Researcher: The target is a DUF3052 domain-containing protein from Actinomycetes: MPRTIAEKLQIRPNTEVLFGPSTPEQRALLDPLPEGVILVDGIDRDTSDVAVMFARNRDELDALLIGTFPLFTTPKAIWIGYPKGNKADINRDSIWERAEEVGWTLNGNVSLSDTWSSVRLKRQD

The starting nanobody, numbered sequentially along its chain, is: QLQLVESGGGLVQAGGSMRLSCAASRNIDRYLVGWHRQAPGKQRELVAKIVLEYIYYADSVKGRFTISRDNTKNTVYLQMNSLKVEDTAVYYCAAISLRTLEEYWGQGTQVTVSS

A model of the two together, with the target as the first chain:
């Protein structure tokens, strides 16, 4: 069986996923979830295994990179979902450039749908 | 330059409620805005922050405090319910520009929770 989107994002059964504010469309991108997965909102730095957040534009990207991700302490994988097609003011290359400027690097990507992609972030150092 | 003015502090009995306001001198759509507090003899701690749709609460206030933003009034609020004596502190509003990373602080407002 092909791996699901959730499995490609390293979401494991019986774990907590830090999942940011999202539209119903964005939430549906993760379905189906592995059994026993709990989605928590806000910032739960002590228990979450994976974080999945969405940015549609540069302001939302900066909110994540500068205001949100630095608070995370427990996720082993941190993902940003972003729109495909270079129609937003961000794309994979501009996300990579900005991430590098503020202390992150990209170390993976997963297509989520025809209209959404994602990149994985890793702290520099 | 951004100016922040806190208001709404005062004396309240334990179990009571209070709403703090942080009025900004200009549009704050592209700012990370947070409430911090400093109790006597303690270090200043982050209580809640809001940036776009992303909201954070410290564990000590989750379920009791709510941060919100009204961009038409350039104001951020902190609704504080079920107040405890340990919530007594000077509460400060702070904002960080997402564009420039410049940081701005208000002067603080005293919140005193009596038993």
């Amino acid at each position: 069986m092909p791996r699901t989107i959730a499995e490609k994002l390293q979401i494991r059964p019986n774990t907590e996923v830090l999942f940011g504010p999202s539209t119903p469309e964005q939430r549906a991108l993760l379905d189906p979830l592995p059994e026993g997965v709990i989605l928590v909102d806000g910032i739960d730095r002590d228990t979450s295994d994976v974080a999945v957040m969405f940015a549609r534009n540069r302001d939302e990207l900066d909110a994540l990179l500068i205001g949100t991700f630095p608070l995370f302490t427990t996720p082993k994988a941190i993902w940003i979902g972003y729109p495909k097609g270079n129609k937003a003011d961000i794309n994979r290359d501009s996300i990579w450039e900005r991430a590098e400027e503020v202390g992150w690097t990209l170390n993976g990507n997963v297509s989520l749908s025809d209209t959404w992609s994602s990149v994985r972030l890793k702290r520099q150092d | 330059q951004l100016q922040l003015v806190e208001s709404g502090g005062g004396l309240v009995q334990a179990g009571g409620s209070m709403r703090l306001s942080c009025a900004a001198s200009r549009n704050i759509d592209r700012y990370l805005v947070g409430w911090h507090r400093q109790a006597p003899g303690k270090q200043r701690e982050l209580v809640a922050k809001i940036v776009l749709e992303y909201i954070y609460y410290a564990d000590s206030v989750k379920g009791r405090f709510t941060i919100s933003r009204d961009n038409t009034k350039n104001t951020v609020y902190l609704q504080m319910n079920s107040l405890k004596v340990e919530d007594t502190a000077v509460y400060y509003c702070a904002a960080i520009s997402l564009r420039t990373l410049e940081e701005y602080w208000g002067q603080g407002t005293q919140v005193t929770v009596s038993s």

Modeller: All structures and outcomes here come from a structural model, so they are plausible predictions that no measurement has confirmed.

Researcher: What does L32K+Y54L do to the binder? L32 touches target G67, while Y54 lies against target P21, A63 and L64 and hydrogen-bonds to the backbone of target F54.

Modeller: This candidate is predicted to bind much more weakly, so the starting design remains our reference. No reliable pose emerges. Burying lysine's charge or losing the tyrosine's hydrogen bond could be costly, but the two effects can't be separated.

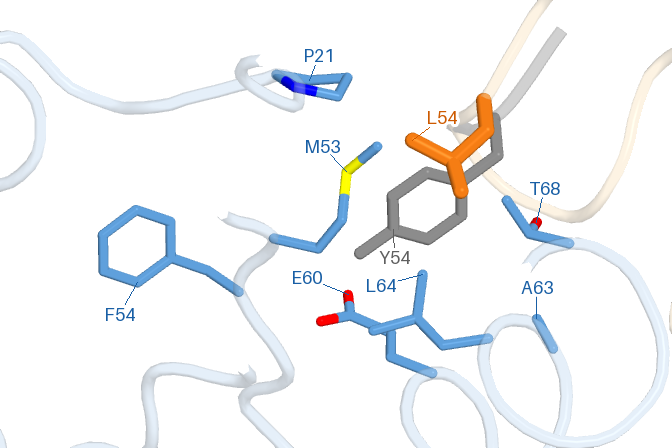
Binder Y54L, with the old side chain gray, the new one orange, and target residues including P21, A63 and L64 blue. In every panel, a dashed line is a polar contact in that particular model; the text follows the consensus of the predictions, so the two can differ.

Researcher: And Y54N+L98A, replacing that same tyrosine and a leucine that rests on target D62 and A63?

Modeller: Predicted affinity decreases, and the reference stays. The binder's placement is uncertain, though both replacements are smaller and may offer the target helix too little nonpolar surface.

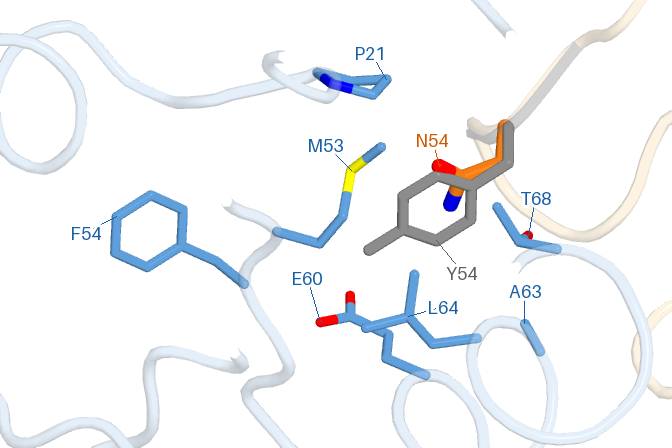
Binder Y54N, overlaid on the earlier pose, near target P21, F54, A63 and L64.

Researcher: What about L32V alone, at the CDR1 position facing target G67?

Modeller: It is predicted to strengthen binding and becomes the reference. Valine still meets G67, so the contacts don't explain the gain. Perhaps a compact side chain fits better where glycine leaves the helix backbone exposed.

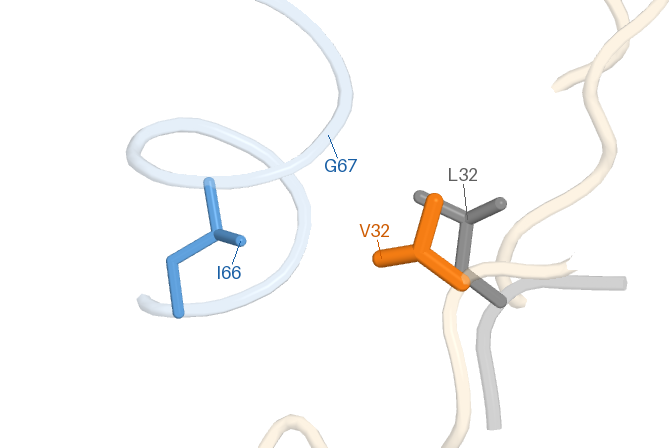
Binder L32V beside target I66 and G67.

Researcher: With V32 in place, how does L52F+Y56V fare? L52 contacts target D59, E60 and A63. Y56 covers target G42, I43, T68 and L71, with a hydrogen bond to T68.

Modeller: The pair is computed to be strongly unfavorable and is dropped. Without a dependable pose, I can only suggest that phenylalanine crowds the helix, or that valine can't span the patch tyrosine covers.

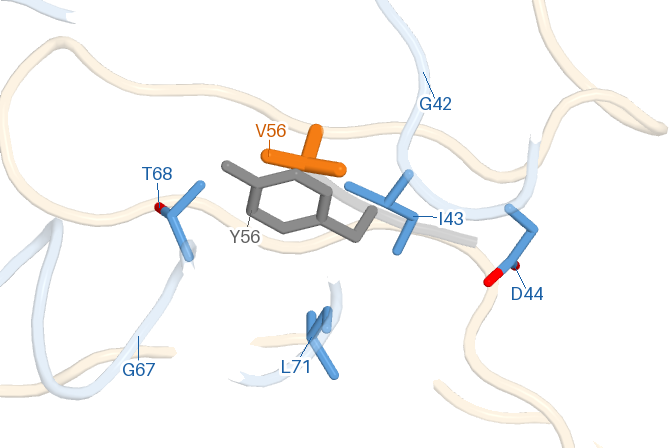
Binder Y56V with target G42, I43, T68 and L71.

Researcher: Suppose those same two residues become histidines, L52H+Y56H.

Modeller: Predicted affinity decreases sharply, leaving the reference unchanged. The new contacts are unresolved. Histidine is more polar than either original residue and may be a poor partner for target A63, I43 and L71.

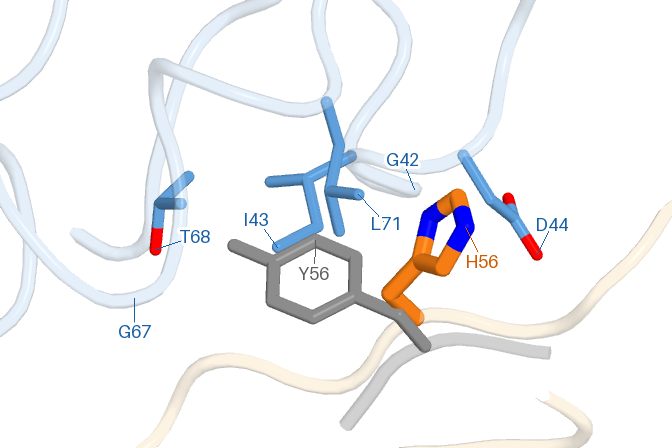
Binder Y56H with target I43, T68 and L71.

Researcher: In CDR3, binder L98 sits against target D62, A63 and I66, and its backbone hydrogen-bonds to target R98. What does L98S do?

Modeller: It is expected to hurt, so leucine stays. The complex can't be placed with confidence, but a short, polar serine probably gives up the leucine's hydrophobic packing.

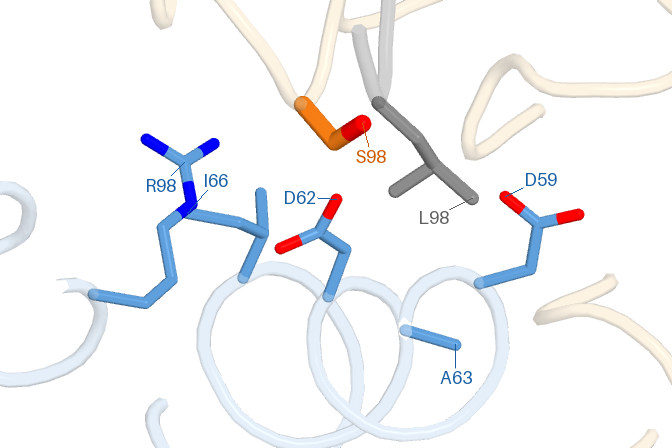
Binder L98S near target D62, A63, I66 and R98.

Researcher: And L98H, putting a ring against that same stretch of helix?

Modeller: That is predicted to weaken binding greatly and isn't kept. Again the pose is uncertain. Size alone seems insufficient, and a rigid, polar ring may fit this surface less well than an aliphatic chain.

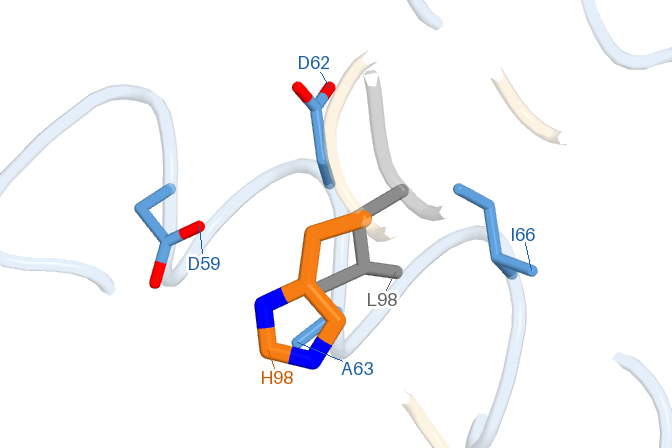
Binder L98H near target D62, A63 and I66.

Researcher: What about K49S+L98M? Besides that leucine, it replaces a lysine that only grazes target G67 and L71.

Modeller: This candidate is predicted to bind much more tightly and becomes the reference. M98 keeps the leucine's contacts and backbone hydrogen bond, while S49 just brushes target L71. Binder V51 gains contact with target G67, and binder Y56 loses its packing against target T68. Flexible methionine may mold to the helix, and serine may avoid partly burying a charge, but neither can be credited alone.

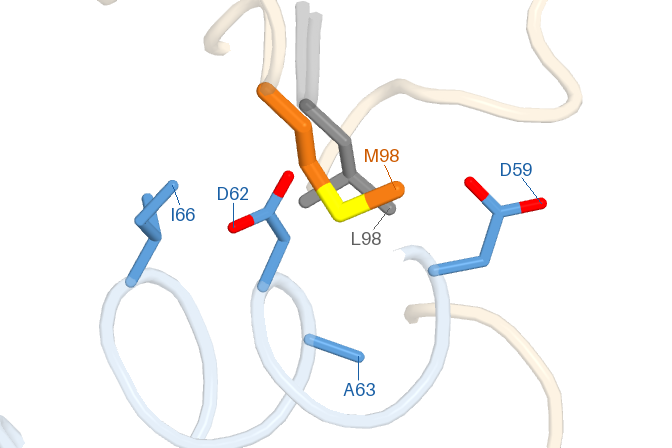
Binder L98M against target D62, A63 and I66.

Researcher: From there, what does M98E do to the contact with target D62, A63 and I66?

Modeller: It is computed to be highly unfavorable, so methionine stays. There is no trustworthy pose, but glutamate would plausibly be repelled by target D59 and D62 while serving I66 poorly.

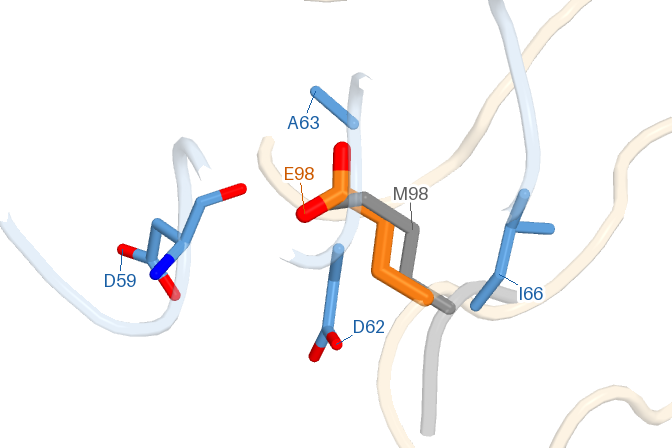
Binder M98E with target D59, D62, A63 and I66.

Researcher: Consider L52K+I55D. L52 lies on target D59, E60 and A63, and I55 scarcely reaches target I43.

Modeller: Predicted affinity decreases steeply, and neither is kept. K52 forms a salt bridge with target D59 and still meets A63, while D55 skims target I43 and D44. The binder shifts, however, and its E53 and Y54 lose contact with target P21 and A63, respectively. The new charge pair apparently can't repay the disturbed packing.

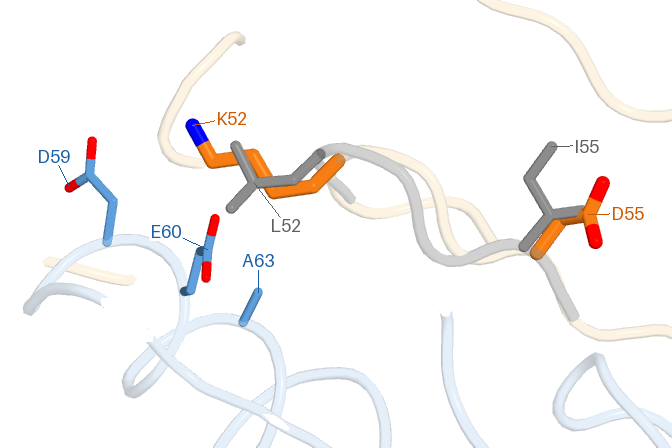
Binder L52K+I55D, with target D59, E60 and A63 drawn.

Researcher: How about V32M+S49M? V32 now touches target I66 and G67, and S49 has only a glancing contact with target L71.

Modeller: The pair is expected to hurt considerably, so the reference holds. M49 settles against target L71, but M32 retains only G67, and binder V51 loses its own contact with that glycine. The longer side chains may hold the binder away from the helix.

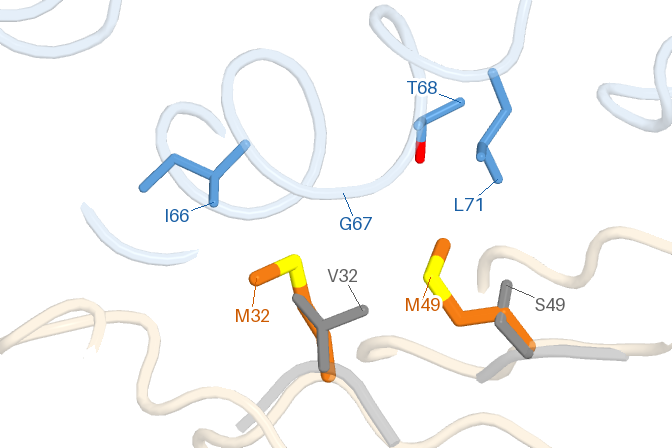
Binder V32M+S49M beside target I66, G67 and L71.

Researcher: What happens with E53V+L101F? E53 touches target P21 and sits near the like charge of target E60, while L101 rests on target I66.

Modeller: It is predicted to bind far more weakly and is set aside. V53 keeps P21, F101 meets target I66 and V102, and the pose moves. Those contacts don't explain the loss, though the movement may reflect difficulty accommodating the ring.

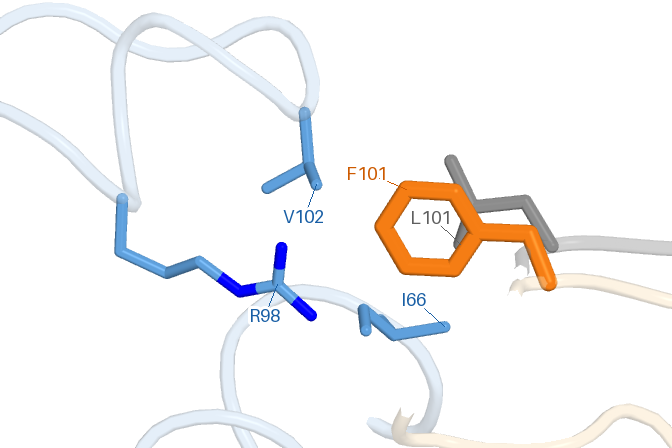
Binder L101F near target I66, R98 and V102.

Researcher: And I55Y by itself, where isoleucine hardly reaches target I43?

Modeller: Predicted affinity is essentially unchanged, and the reference keeps isoleucine. Tyrosine only brushes target D41, G42 and I43, suggesting a peripheral position where extra surface adds little.

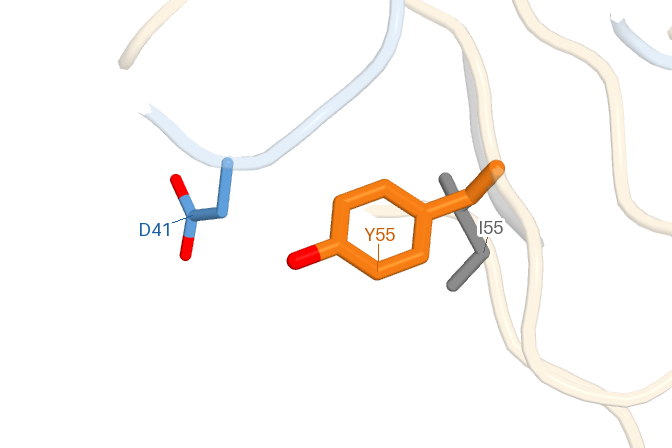
Binder I55Y near target D41.

Researcher: What of Y54L+Y56W? Y54 still contacts target P21, A63, L64 and the F54 backbone. Y56 now lies against target I43, R45 and L71, hydrogen-bonding to R45.

Modeller: Predicted affinity increases, making this the reference. L54 meets target P21 and T68, and W56 covers target I43, D44 and L71. Binder framework K62 gains packing and a hydrogen bond to the backbone of target D44, while binder E53 leaves target P21 and the like-charged E60. The broad indole may suit this hydrophobic patch, with leucine making room. Y54L also appears in the unfavorable pairing with L32K, so its own contribution is unclear.

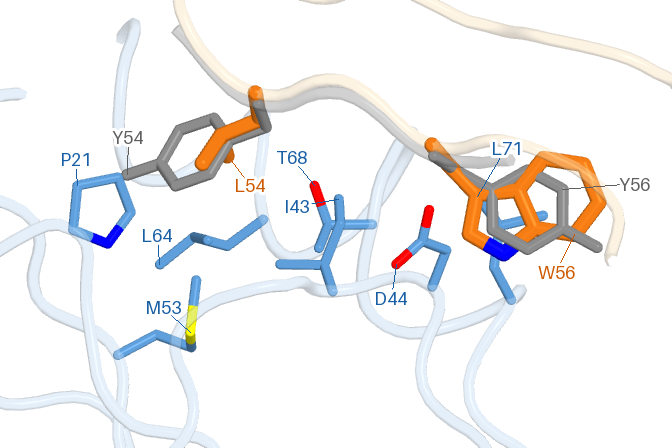
Binder Y54L+Y56W among target P21, I43, D44, T68 and L71.

Researcher: What if L54G removes the side chain that touches target P21 and T68?

Modeller: That is predicted to weaken binding, so L54 stays. Glycine makes no lasting contact, and the binder repositions. Its L46 reaches target I43, W56 trades target D44 for D41 and M53, and K62 loses its hydrogen bond. Leucine probably braces the loop, whereas glycine adds flexibility and leaves a gap.

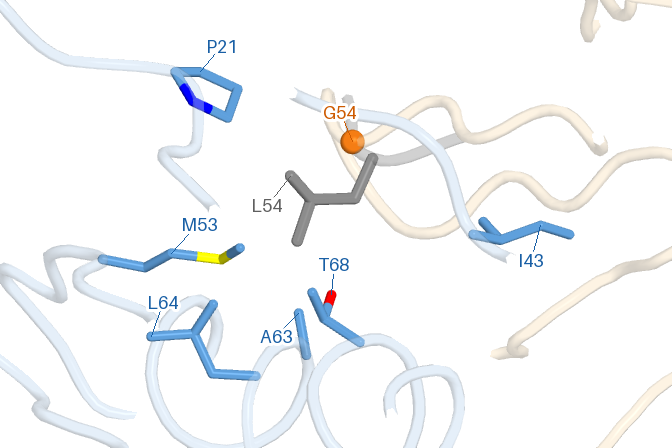
Binder L54G with target P21, I43, M53 and T68.

Researcher: And V51L+L54I? V51 sits against target A63 and G67, and L54 against target P21 and T68.

Modeller: This is computed to be very unfavorable and isn't carried forward. No convincing pose is found. Although both substitutions are conservative, leucine may be too long for the close approach at 51, or isoleucine's branch near the backbone may fit poorly at 54.

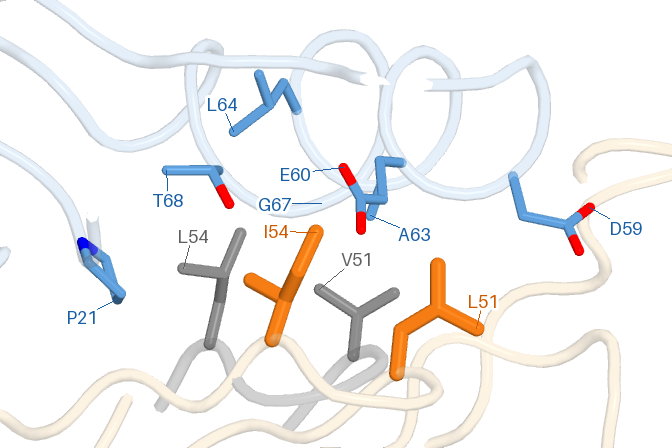
Binder V51L+L54I near target P21, A63, G67 and T68.

Researcher: How does R30G+V32I compare? R30 makes packing contact and a salt bridge with target D59, and V32 touches target I66 and G67.

Modeller: Predicted binding is about the same, so the reference stands. G30 has no stable contact, while I32 keeps both of valine's. The salt bridge may be worth little, as is common for solvent-exposed ones, or isoleucine may offset its loss.

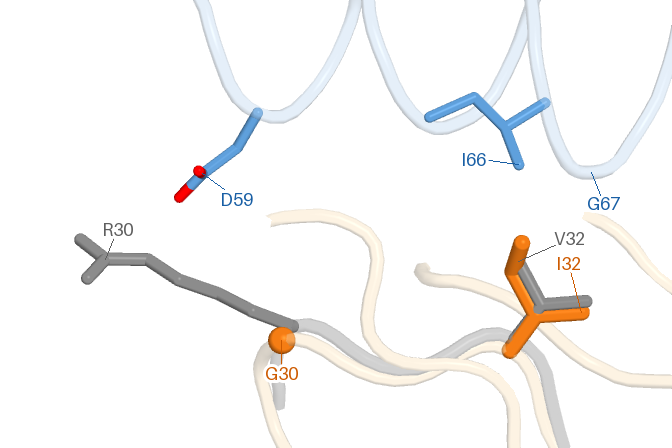
Binder R30G+V32I with target D59, I66 and G67.

Researcher: Which design is best overall?

Modeller: The one carrying L32V+K49S+Y54L+Y56W+L98M, which has a confidently modelled interface and is predicted to bind much more tightly than the start: QLQLVESGGGLVQAGGSMRLSCAASRNIDRYVVGWHRQAPGKQRELVASIVLELIWYADSVKGRFTISRDNTKNTVYLQMNSLKVEDTAVYYCAAISMRTLEEYWGQGTQVTVSS

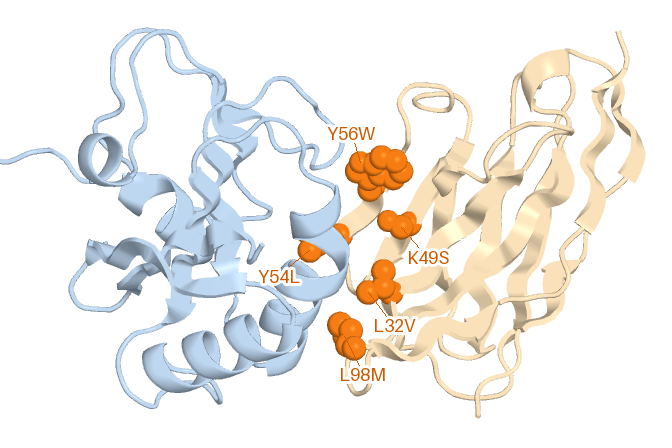
The final complex, with the target pale blue, the binder pale orange, and side chains that differ from the start as orange spheres.

Researcher: So what does this target want from a binder?

Modeller: The predictions favor closely fitted nonpolar side chains along the target's helical surface at A63, I66 and G67. On the binder, that means compact valines at 32 and 51, leucines at 52 and 101, and methionine at 98, accompanied by a small serine at 49. They also favor leucine at 54 against target P21 and T68, together with tryptophan at 56 over target I43 and L71, while binder Y57 and K62 hydrogen-bond to target D44. Binder positions 30 and 55 appear more tolerant.

The predictions argue against polar or charged residues at binder 98 and glycine at 54. Less certainly, because the substitutions come in pairs, they disfavor long side chains at 32 and 51, replacing leucine at 52 or 101, and shrinking 56. Although this target surface is rich in acidic residues, preserving the hydrophobic fit is expected to matter more than adding a salt bridge.